The target is phosphoglycerate mutase from Lentzea, possibly just one domain of it.

Target sequence: MDVILVRHGHDVRCSPLRPLSATGSMQARAAALWLAEQEPTELWSGTLARAAGTAAVISQVAGLPVRGDARLNEIVNDAAAVLPPPRERAVWQFAEGAEDWSSFCVRVAAFLGDLCAGAEGARRVVVVTHSGVFDAVHEVLCGSSGRVEMDVAHTGVTWWRYRPGSPAGTWLLRVHNSTAHLAGAAG

Starting minibinder: SERDKRLIAEAQEVMKSYGVEELTPEQEAIIEDAIERGKRRGLAYLRTLTEILDALERELENR

Modelled complex:
């Protein structure tokens, strides 16, 4: 089973809903054309406008329905909020009662666990998400203890492959942060 | 060049939408460096613009 993470396109941070910018829509279209050629079987997205908007462009080109899942949303949606350095995340408090890094990784792990439970057959799952989720996936799969940052461009593609096995499945990181689809844009 | 002017203008417009009315010397250097790297690598316009905007975002996050 392939799990293809896609960071949402560039967004309008000053807008309350943070929709895709004009540049973000162009990035999403370039990604959609390339992803459609990869023969994806499923399309999942976070529910925030910037991820859902990117996924909608991919859906139109690839002919796949979008499956929304809030577990794929960014840990914080405040435009002024910034992820702390990886080693500080375990103790970081964004706001009173807000989700912490541990709870964030738990919901990302739950999403991956559900995919792995149905990993039979030739599944190629495109997942439109946010930069924090790239870090959380690495932490869940590799036990990085908040010591790794997954630098990913807008519409950058990180391709994981899950291989079911006993006593446990294995993961291949095939590609990190591919932007090859952006090569065809006119100036 | 006209391409370079377009890239700079788009980057400035995005930064204004972030509340940055005037670029700092560090931000100007980021834009110029990304443009020059894009020229040396033969990068398409959208890819160079993506690298500019992502680098500016990282600079803002590190303040």
């Amino acid at each position: 089973m392939d799990v293809i993470l896609v960071r949402h396109g560039h967004d309008v941070r000053c807008s309350p809903l943070r929709p895709l910018s004009a540049t973000g829509s162009m990035q999403a279209r370039a990604a959609a054309l390339w992803l459609a050629e990869q023969e994806p079987t499923e399309l999942w997205s976070g529910t925030l406008a910037r991820a859902a908007g990117t996924a909608a462009v991919i859906s139109q080109v690839a002919g796949l329905p979008v499956r929304g899942d809030a577990r794929l949303n960014e840990i914080v949606n405040d435009a002024a909020a910034v992820l702390p350095p990886p080693r500080e995340r375990a103790v970081w408090q964004f706001a009173e009662g807000a989700e912490d890094w541990s709870s964030f990784c738990v919901r990302v792990a739950a999403f991956l666990g559900d995919l792995c439970a149905g990993a039979e057959g030739a599944r190629r799952v495109v997942v439109v998400t946010h930069s924090g989720v790239f870090d959380a996936v690495h932490e869940v799969l590799c036990g990085s203890s908040g010591r790794v940052e997954m630098d990913v461009a807008h519409t950058g593609v990180t391709w994981w492959r899950y291989r079911p096995g006993s006593p446990a499945g294995t993961w291949l990181l095939r590609v990190h942060n591919s932007t090859a689809h952006l090569a065809g844009a006119a100036g | 060049s006209e391409r370079d002017k377009r890239l700079i203008a788009e980057a400035q417009e995005v930064m204004k939408s972030y509340g940055v009315e005037e670029l700092t010397p560090e931000q100007e250097a980021i834009i110029e460096d990304a443009i020059e790297r894009g020229k040396r690598r033969g990068l398409a316009y959208l890819r160079t613009l993506t690298e500019i905007l992502d680098a500016l975002e990282r600079e803002l996050e590190n303040r």

All structures and binding effects here are model predictions, and experiments might show something different.

The starting design is our first template, the best design so far, against which a trial is judged. Its Leu46, in helix 3, nestles against target Met26, Gln27, Leu182 and Ala185. Ala44, in the preceding loop, touches target Ala183, and Arg6 in helix 1 grazes target Gly187. What does p.Arg6Lys + p.Ala44Arg + p.Leu46Met do to complex formation?

Prediction: It is strongly disfavoured. The variant cannot be placed reliably on the target. A bulky arginine or a more flexible methionine may suit this mostly nonpolar patch poorly, but the three changes cannot be separated.

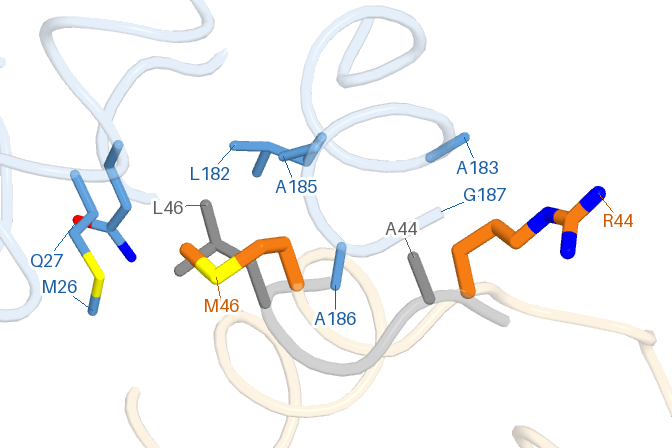
Binder p.Leu46Met and p.Ala44Arg near target Met26, Gln27, Leu182 and Ala183, with old side chains gray, new ones orange and target residues blue. The close-ups each come from a single predicted structure, whose polar contacts are dashed; the text goes by what most predictions agree on, which may be fewer bonds.

In helix 3, binder Thr50 hydrogen-bonds to target Gln27 and touches Leu182, while binder Leu53 lies against target His10 and Thr23. Arg37 in helix 2 has no lasting contact. Is the p.Arg37Lys + p.Thr50Asp + p.Leu53Val variant worse at binding than the template?

Prediction: Yes, far worse. No trustworthy complex emerges. Aspartate would put a charge beside a target leucine, and valine has less reach than leucine, so either could contribute.

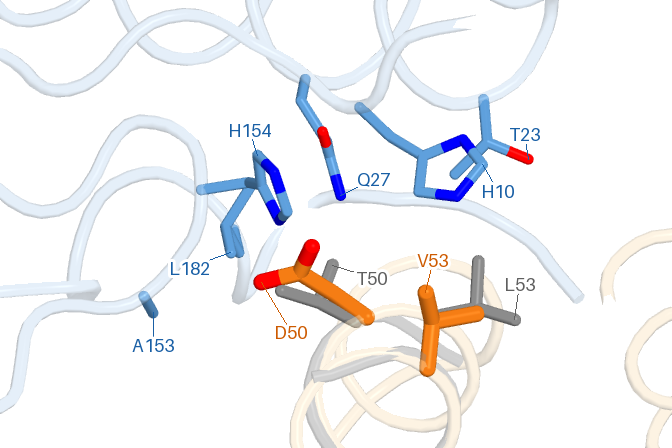
Binder p.Thr50Asp and p.Leu53Val, overlaid on the template's pose, near target His10, Thr23, Gln27 and Leu182.

Binder Leu53 offers target His10 and Thr23 a purely hydrocarbon surface. Will the target be bound less tightly after p.Leu53Gln alone?

Prediction: Yes, much less tightly. The binding arrangement is uncertain. Glutamine is similar in size but ends in a polar amide, which is probably costly to shield from water here.

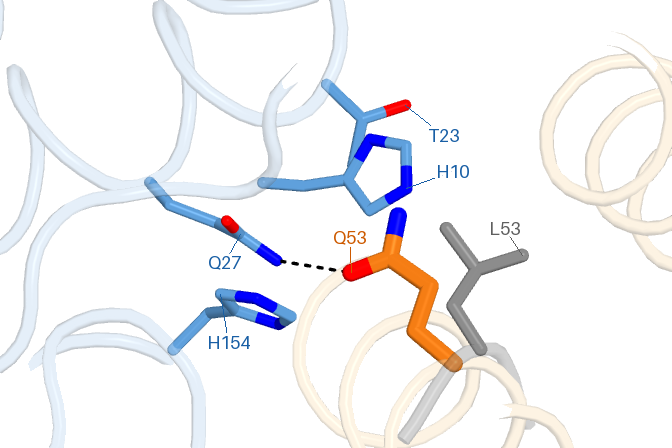
Binder p.Leu53Gln with target His10, Thr23, Gln27 and His154.

Further along helix 3, binder Arg58 forms a salt bridge with target Asp151. How does p.Arg58Asn affect complex formation?

Prediction: It is strongly disfavoured. No convincing pose is found. Asparagine has neither arginine's charge nor its length, so losing the salt bridge is the likely cause.

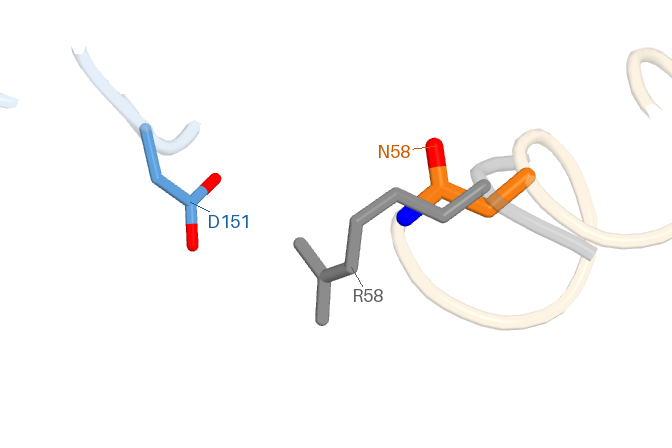
Binder p.Arg58Asn and target Asp151.

Binder Leu53 is uncharged where it meets target His10 and Thr23. Is the p.Leu53Glu variant a poorer binder than the template?

Prediction: Yes, much poorer. Its position on the target cannot be settled. A carboxylate is even harder to strip of water than an amide, and the neighbouring histidine apparently does not compensate.

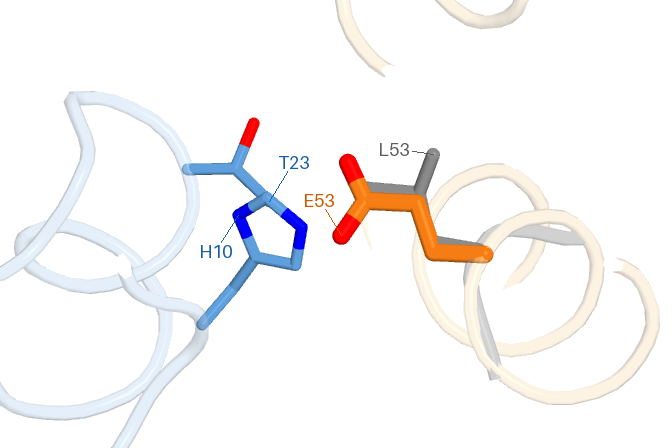
Binder p.Leu53Glu, overlaid on the template's pose, beside target His10 and Thr23.

Binder Glu32 sits in helix 2 and makes no regular contact with the target. Will binding be looser after p.Glu32Arg?

Prediction: No, about equally tight. The arginine also stays clear of the target, which probably explains why reversing the charge matters so little. The template keeps Glu32.

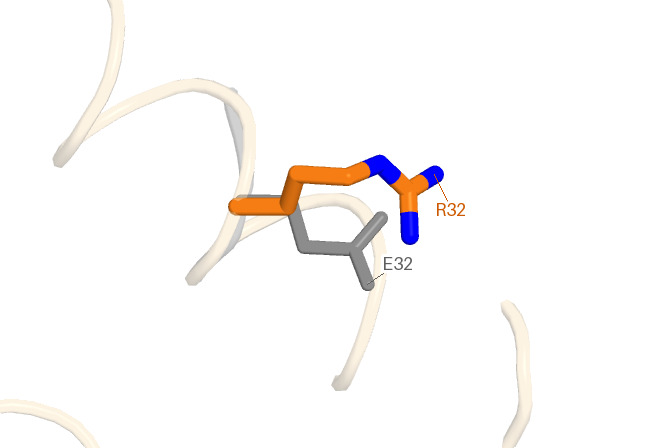
Binder p.Glu32Arg, with no target residue near enough to draw.

Near the start of helix 3, binder Arg47 leans on target Leu182 and has no salt-bridge partner on the target. What does p.Arg47Gln mean for complex formation?

Prediction: It is strongly favoured. Gln47 keeps the contact with target Leu182 and adds Ala183. A shorter side chain without the positive charge may settle more easily against these nonpolar residues. The template now carries Gln47.

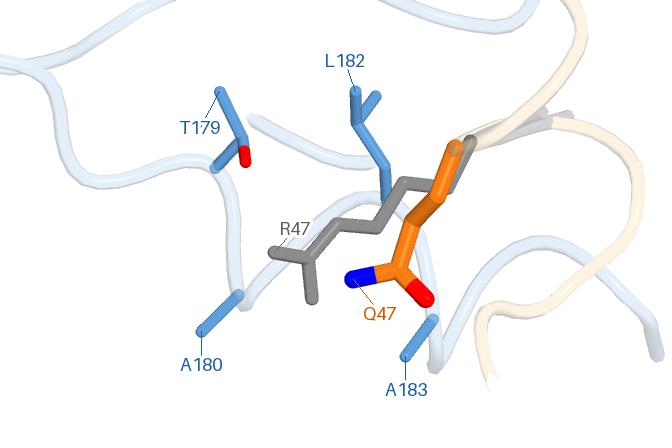
Binder p.Arg47Gln beside target Thr179, Ala180, Leu182 and Ala183.

In this template, Leu46 touches target Met26, Gln27 and Leu182, and Leu53 touches target His10 and Thr23. Binder Asp54 rests on target Ala153 and hydrogen-bonds to both the backbone and side chain of His154. Does the p.Leu46Met + p.Leu53Asn + p.Asp54Asn variant bind worse than the template?

Prediction: Yes, far worse. Met46 trades target Gln27 for Ala185, Asn53 only brushes Thr23, and Asn54 keeps Ala153 but loses the bonds to His154. Binder Leu49 also leaves target Thr23, and binder Glu61 loses its salt bridge with target Arg13. The middle of helix 3 seems to lose its grip, though no single change can be blamed.

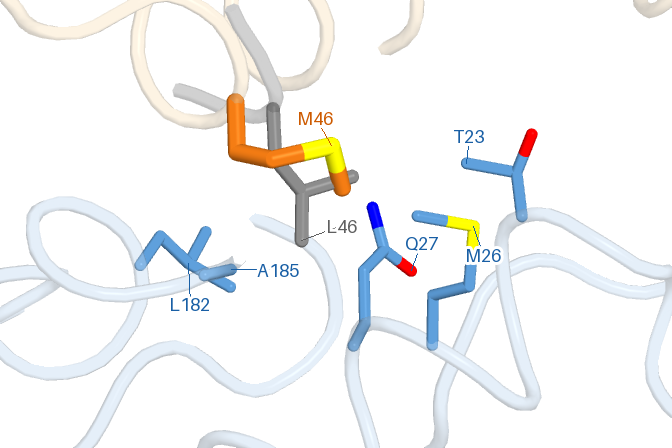
Binder p.Leu46Met among target Thr23, Met26, Gln27, Leu182 and Ala185.

Binder Leu53 meets target His10 and Thr23 with a compact, branched side chain. Will the target be held less tightly after p.Leu53Tyr?

Prediction: Yes, much less tightly. Tyr53 touches the same two residues, so the contacts alone do not explain the loss. The large, flat ring may simply be the wrong shape.

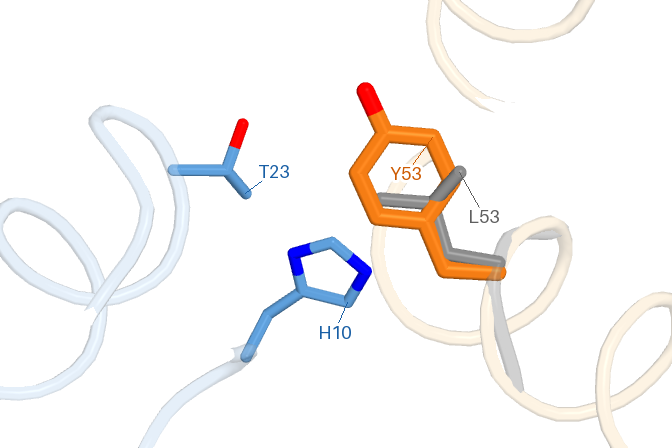
Binder p.Leu53Tyr against target His10 and Thr23.

Binder Gln47 lies on target Leu182 and Ala183. How does complex formation respond to p.Gln47Glu?

Prediction: It is favoured. Glu47 keeps both contacts, and elsewhere binder Glu57 is no longer close to the like-charged target Asp11. That may help, but nothing at position 47 itself accounts for the gain. Glu47 enters the template.

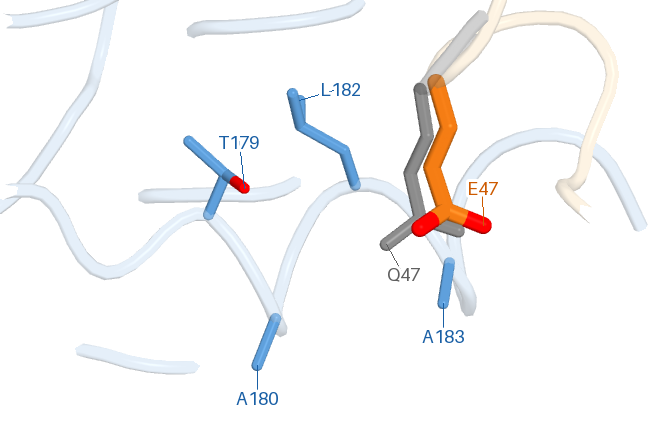
Binder p.Gln47Glu beside target Thr179, Ala180, Leu182 and Ala183.

Binder Ala34 in helix 2 and Tyr45 in helix 3 have no persistent target contacts here, while Leu53 still meets target His10 and Thr23. Is the p.Ala34Val + p.Tyr45Phe + p.Leu53Ile variant worse at binding than the template?

Prediction: Yes, far worse. Val34 stays away from the target, Phe45 reaches target Gly187, and Ile53 keeps only His10. Binder Ser17 gains a backbone-to-backbone hydrogen bond with target Cys14, but binder Asp54 loses its bond to the target His154 backbone. Together, the changes may unseat helix 3.

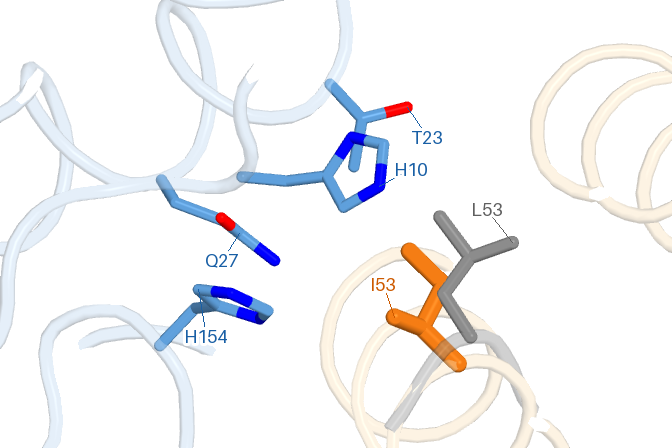
Binder p.Leu53Ile with target His10, Thr23, Gln27 and His154.

Will the target be bound less tightly after p.Leu53Ile alone, which moves the branch point of the side chain facing target His10 and Thr23?

Prediction: Yes, less tightly, though the drop is smaller than in the previous trial. Ile53 touches both residues, and the backbone bond between binder Ser17 and target Cys14 appears again. The contacts offer no clear cause, but branching nearer the backbone may fit this helix position less well.

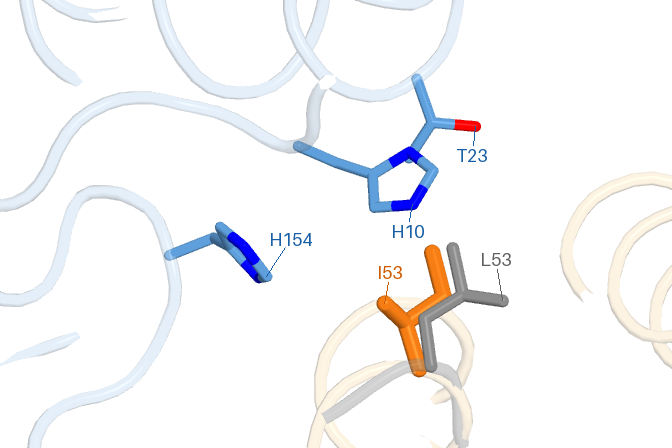
Binder p.Leu53Ile near target His10, Thr23 and His154.

In helix 1, binder Ser17 only skims target Cys14. In helix 3, Leu53 touches target His10 and Thr23, and Glu57 forms salt bridges with target Arg7 and Arg13. What does p.Ser17Asp + p.Leu53Ile + p.Glu57Asp do to complex formation?

Prediction: It is favoured. Asp17 fits against target Val12, Arg13 and Cys14 and hydrogen-bonds to the backbone of the latter two. Ile53 touches only His10, and Asp57 bridges only to Arg13. Target Arg7 now pairs with binder Asp54, binder Tyr18 gains a hydrogen bond to target Arg13, and binder Arg58 adds a salt bridge to target Glu149.

Since Ile53 alone was unfavourable, the gain presumably comes from one or both aspartates, or from the combination. All three changes join the template.

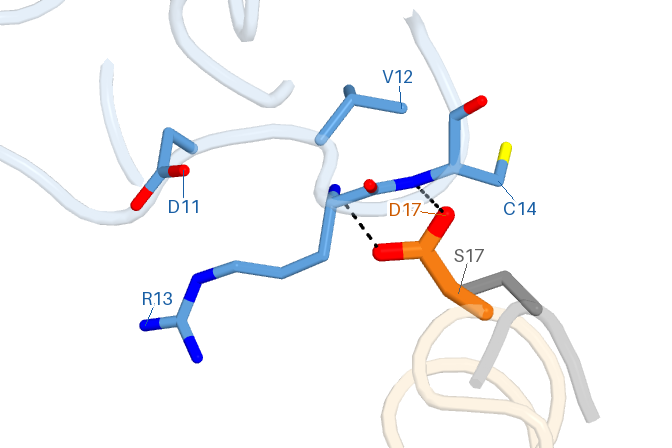
Binder p.Ser17Asp beside target Asp11, Val12, Arg13 and Cys14.

Binder Asp17 now grips the target loop from Val12 to Cys14, Asp57 pairs with target Arg13, and Glu61, late in helix 3, sits near the like-charged target Glu149. Does the p.Asp17Met + p.Asp57Glu + p.Glu61Leu variant bind worse than the template?

Prediction: Yes, far worse. Met17 touches target Val12 and Cys14 without hydrogen bonds, Glu57 switches to Arg7, and Leu61 lies against Arg13. Ile53 regains target Thr23, but the links just gained by binder Tyr18, Asp54 and Arg58 vanish. Losing this polar network probably outweighs any relief from charge repulsion.

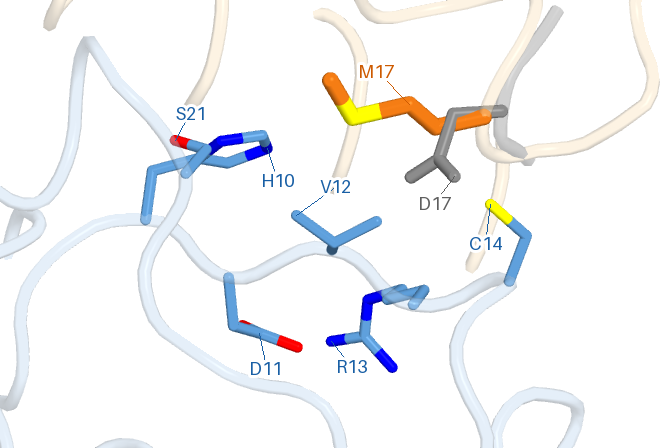
Binder p.Asp17Met near target His10, Val12, Arg13 and Cys14.

Binder Glu47 still rests on target Leu182 and Ala183. Will binding be less tight after the reversal p.Glu47Gln?

Prediction: No, about equally tight. Gln47 makes the same contacts, while binder Glu61 leaves target Glu149 and touches Val82. Glutamate's earlier edge seems to depend on the surrounding design, suggesting that being rid of arginine matters more than gaining a negative charge. Glu47 stays.

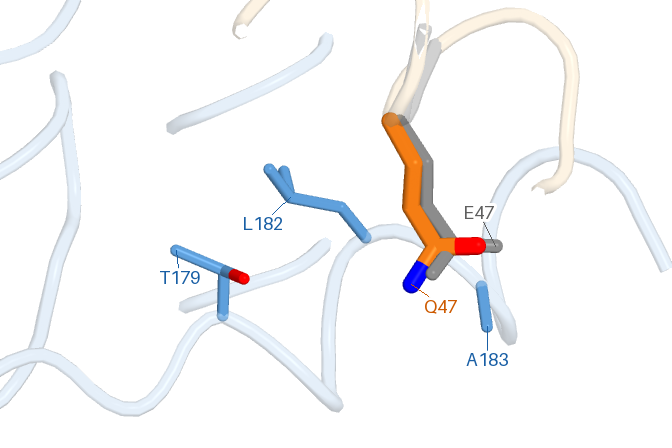
Binder p.Glu47Gln beside target Thr179, Leu182 and Ala183.

Binder Glu61 remains close to target Glu149, one acid beside another. How does p.Glu61Pro affect complex formation?

Prediction: It is disfavoured. Pro61 just grazes target Ala81 and Val82. Ile53 regains target Thr23, but binder Tyr18 loses its bond to target Arg13, and binder Arg58 its bridge to target Glu149. Proline cannot donate a backbone hydrogen bond and may distort the end of the helix near Arg58.

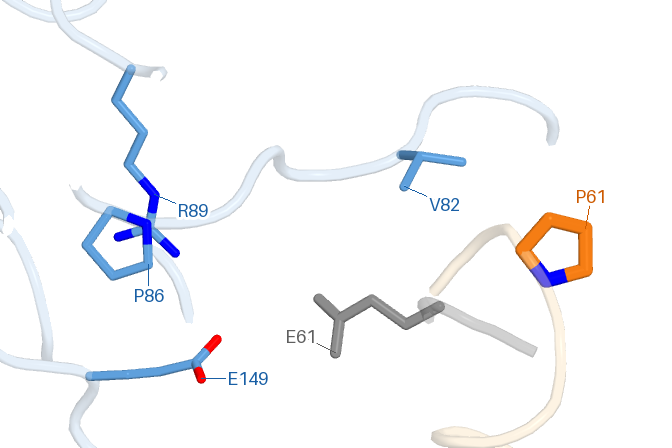
Binder p.Glu61Pro with target Val82, Pro86, Arg89 and Glu149.

Binder Asp17 bonds to the backbone of target Arg13 and Cys14, Asp54 engages target Arg7, Ala153 and His154, and Glu61 neighbours target Glu149. Is the p.Asp17Glu + p.Asp54Gly + p.Glu61Leu variant a weaker binder than the template?

Prediction: Yes, much weaker. Glu17 touches target Val12 and Cys14 without the backbone bonds, Gly54 holds no steady contact, and Leu61 only skirts target Arg13 and Ala81 to Leu83. Binder Tyr18 also loses its bond to target His10, and binder Arg58 its bridge to target Glu149. Glutamate may be too long for the loop, and glycine both removes an anchor and tends to loosen helices, so the causes are entangled.

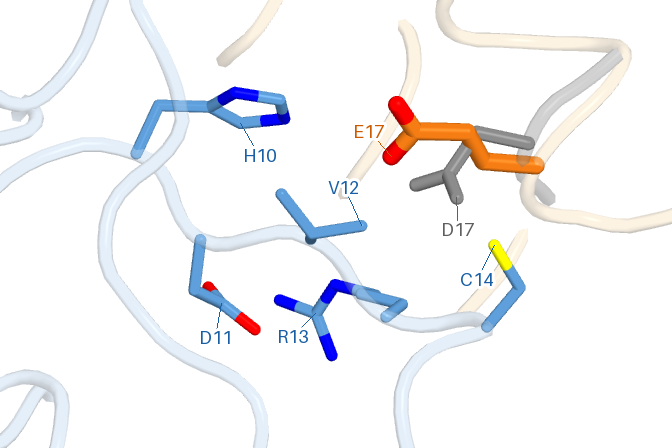
Binder p.Asp17Glu beside the target stretch from His10 to Cys14.

Binder Asp17 touches target Val12 and hydrogen-bonds to the backbone of Arg13 and Cys14. Will the target be bound less tightly after p.Asp17His alone?

Prediction: Yes, much less tightly. His17 touches only Val12. Ile53 regains target Thr23, but binder Tyr18, Asp54 and Arg58 lose their links to target Arg13, Arg7 and Glu149, respectively. This single change suggests that a short carboxylate at 17 both holds the loop and helps position the wider interface.

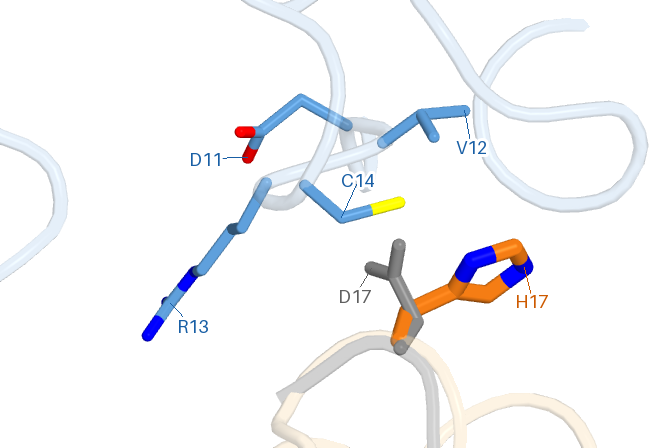
Binder p.Asp17His beside target Asp11, Val12, Arg13 and Cys14.

The best design overall carries p.Ser17Asp + p.Arg47Glu + p.Leu53Ile + p.Glu57Asp. It is predicted to bind far better than the starting design, with a confidently modelled interface.

Final minibinder: SERDKRLIAEAQEVMKDYGVEELTPEQEAIIEDAIERGKRRGLAYLETLTEIIDALDRELENR

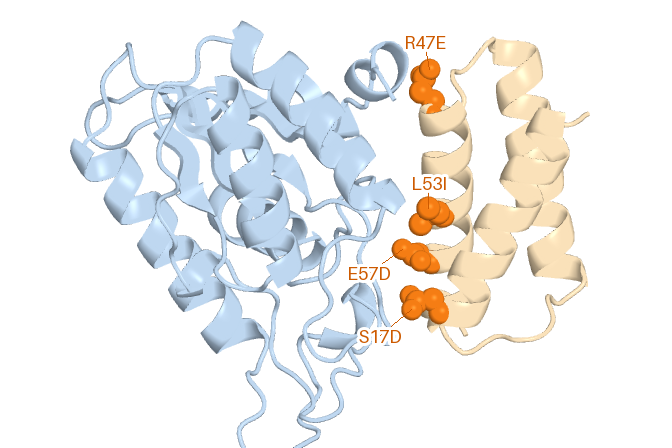
The whole final complex, with the target pale blue, the binder pale orange and side chains that differ from the start as orange spheres.

For this target, the predictions favour a binder whose helix 3 runs from mostly nonpolar contacts to charged ones. Binder Ala44, Leu46, Leu49 and Thr50 cover the surface around target Thr23, Met26, Gln27, Leu182 and Ala183, though none was tested alone. Position 47 does better with glutamate or glutamine than arginine. Position 53, against target His10, wants a medium-sized aliphatic side chain: leucine wins the direct comparison, and isoleucine is carried only alongside Asp17 and Asp57.

At the charged end, the predictions favour keeping binder Asp54 for target Arg7 and His154, an acid at 57 for target Arg13, and the long, positive Arg58 for target Asp151 and Glu149. In helix 1, Asp17 suits the backbone of target Arg13 and Cys14, with binder Val14 and Tyr18 meeting target His10. They argue against polar, charged or aromatic residues at 53, larger side chains at 17, asparagine at 58 and proline at 61.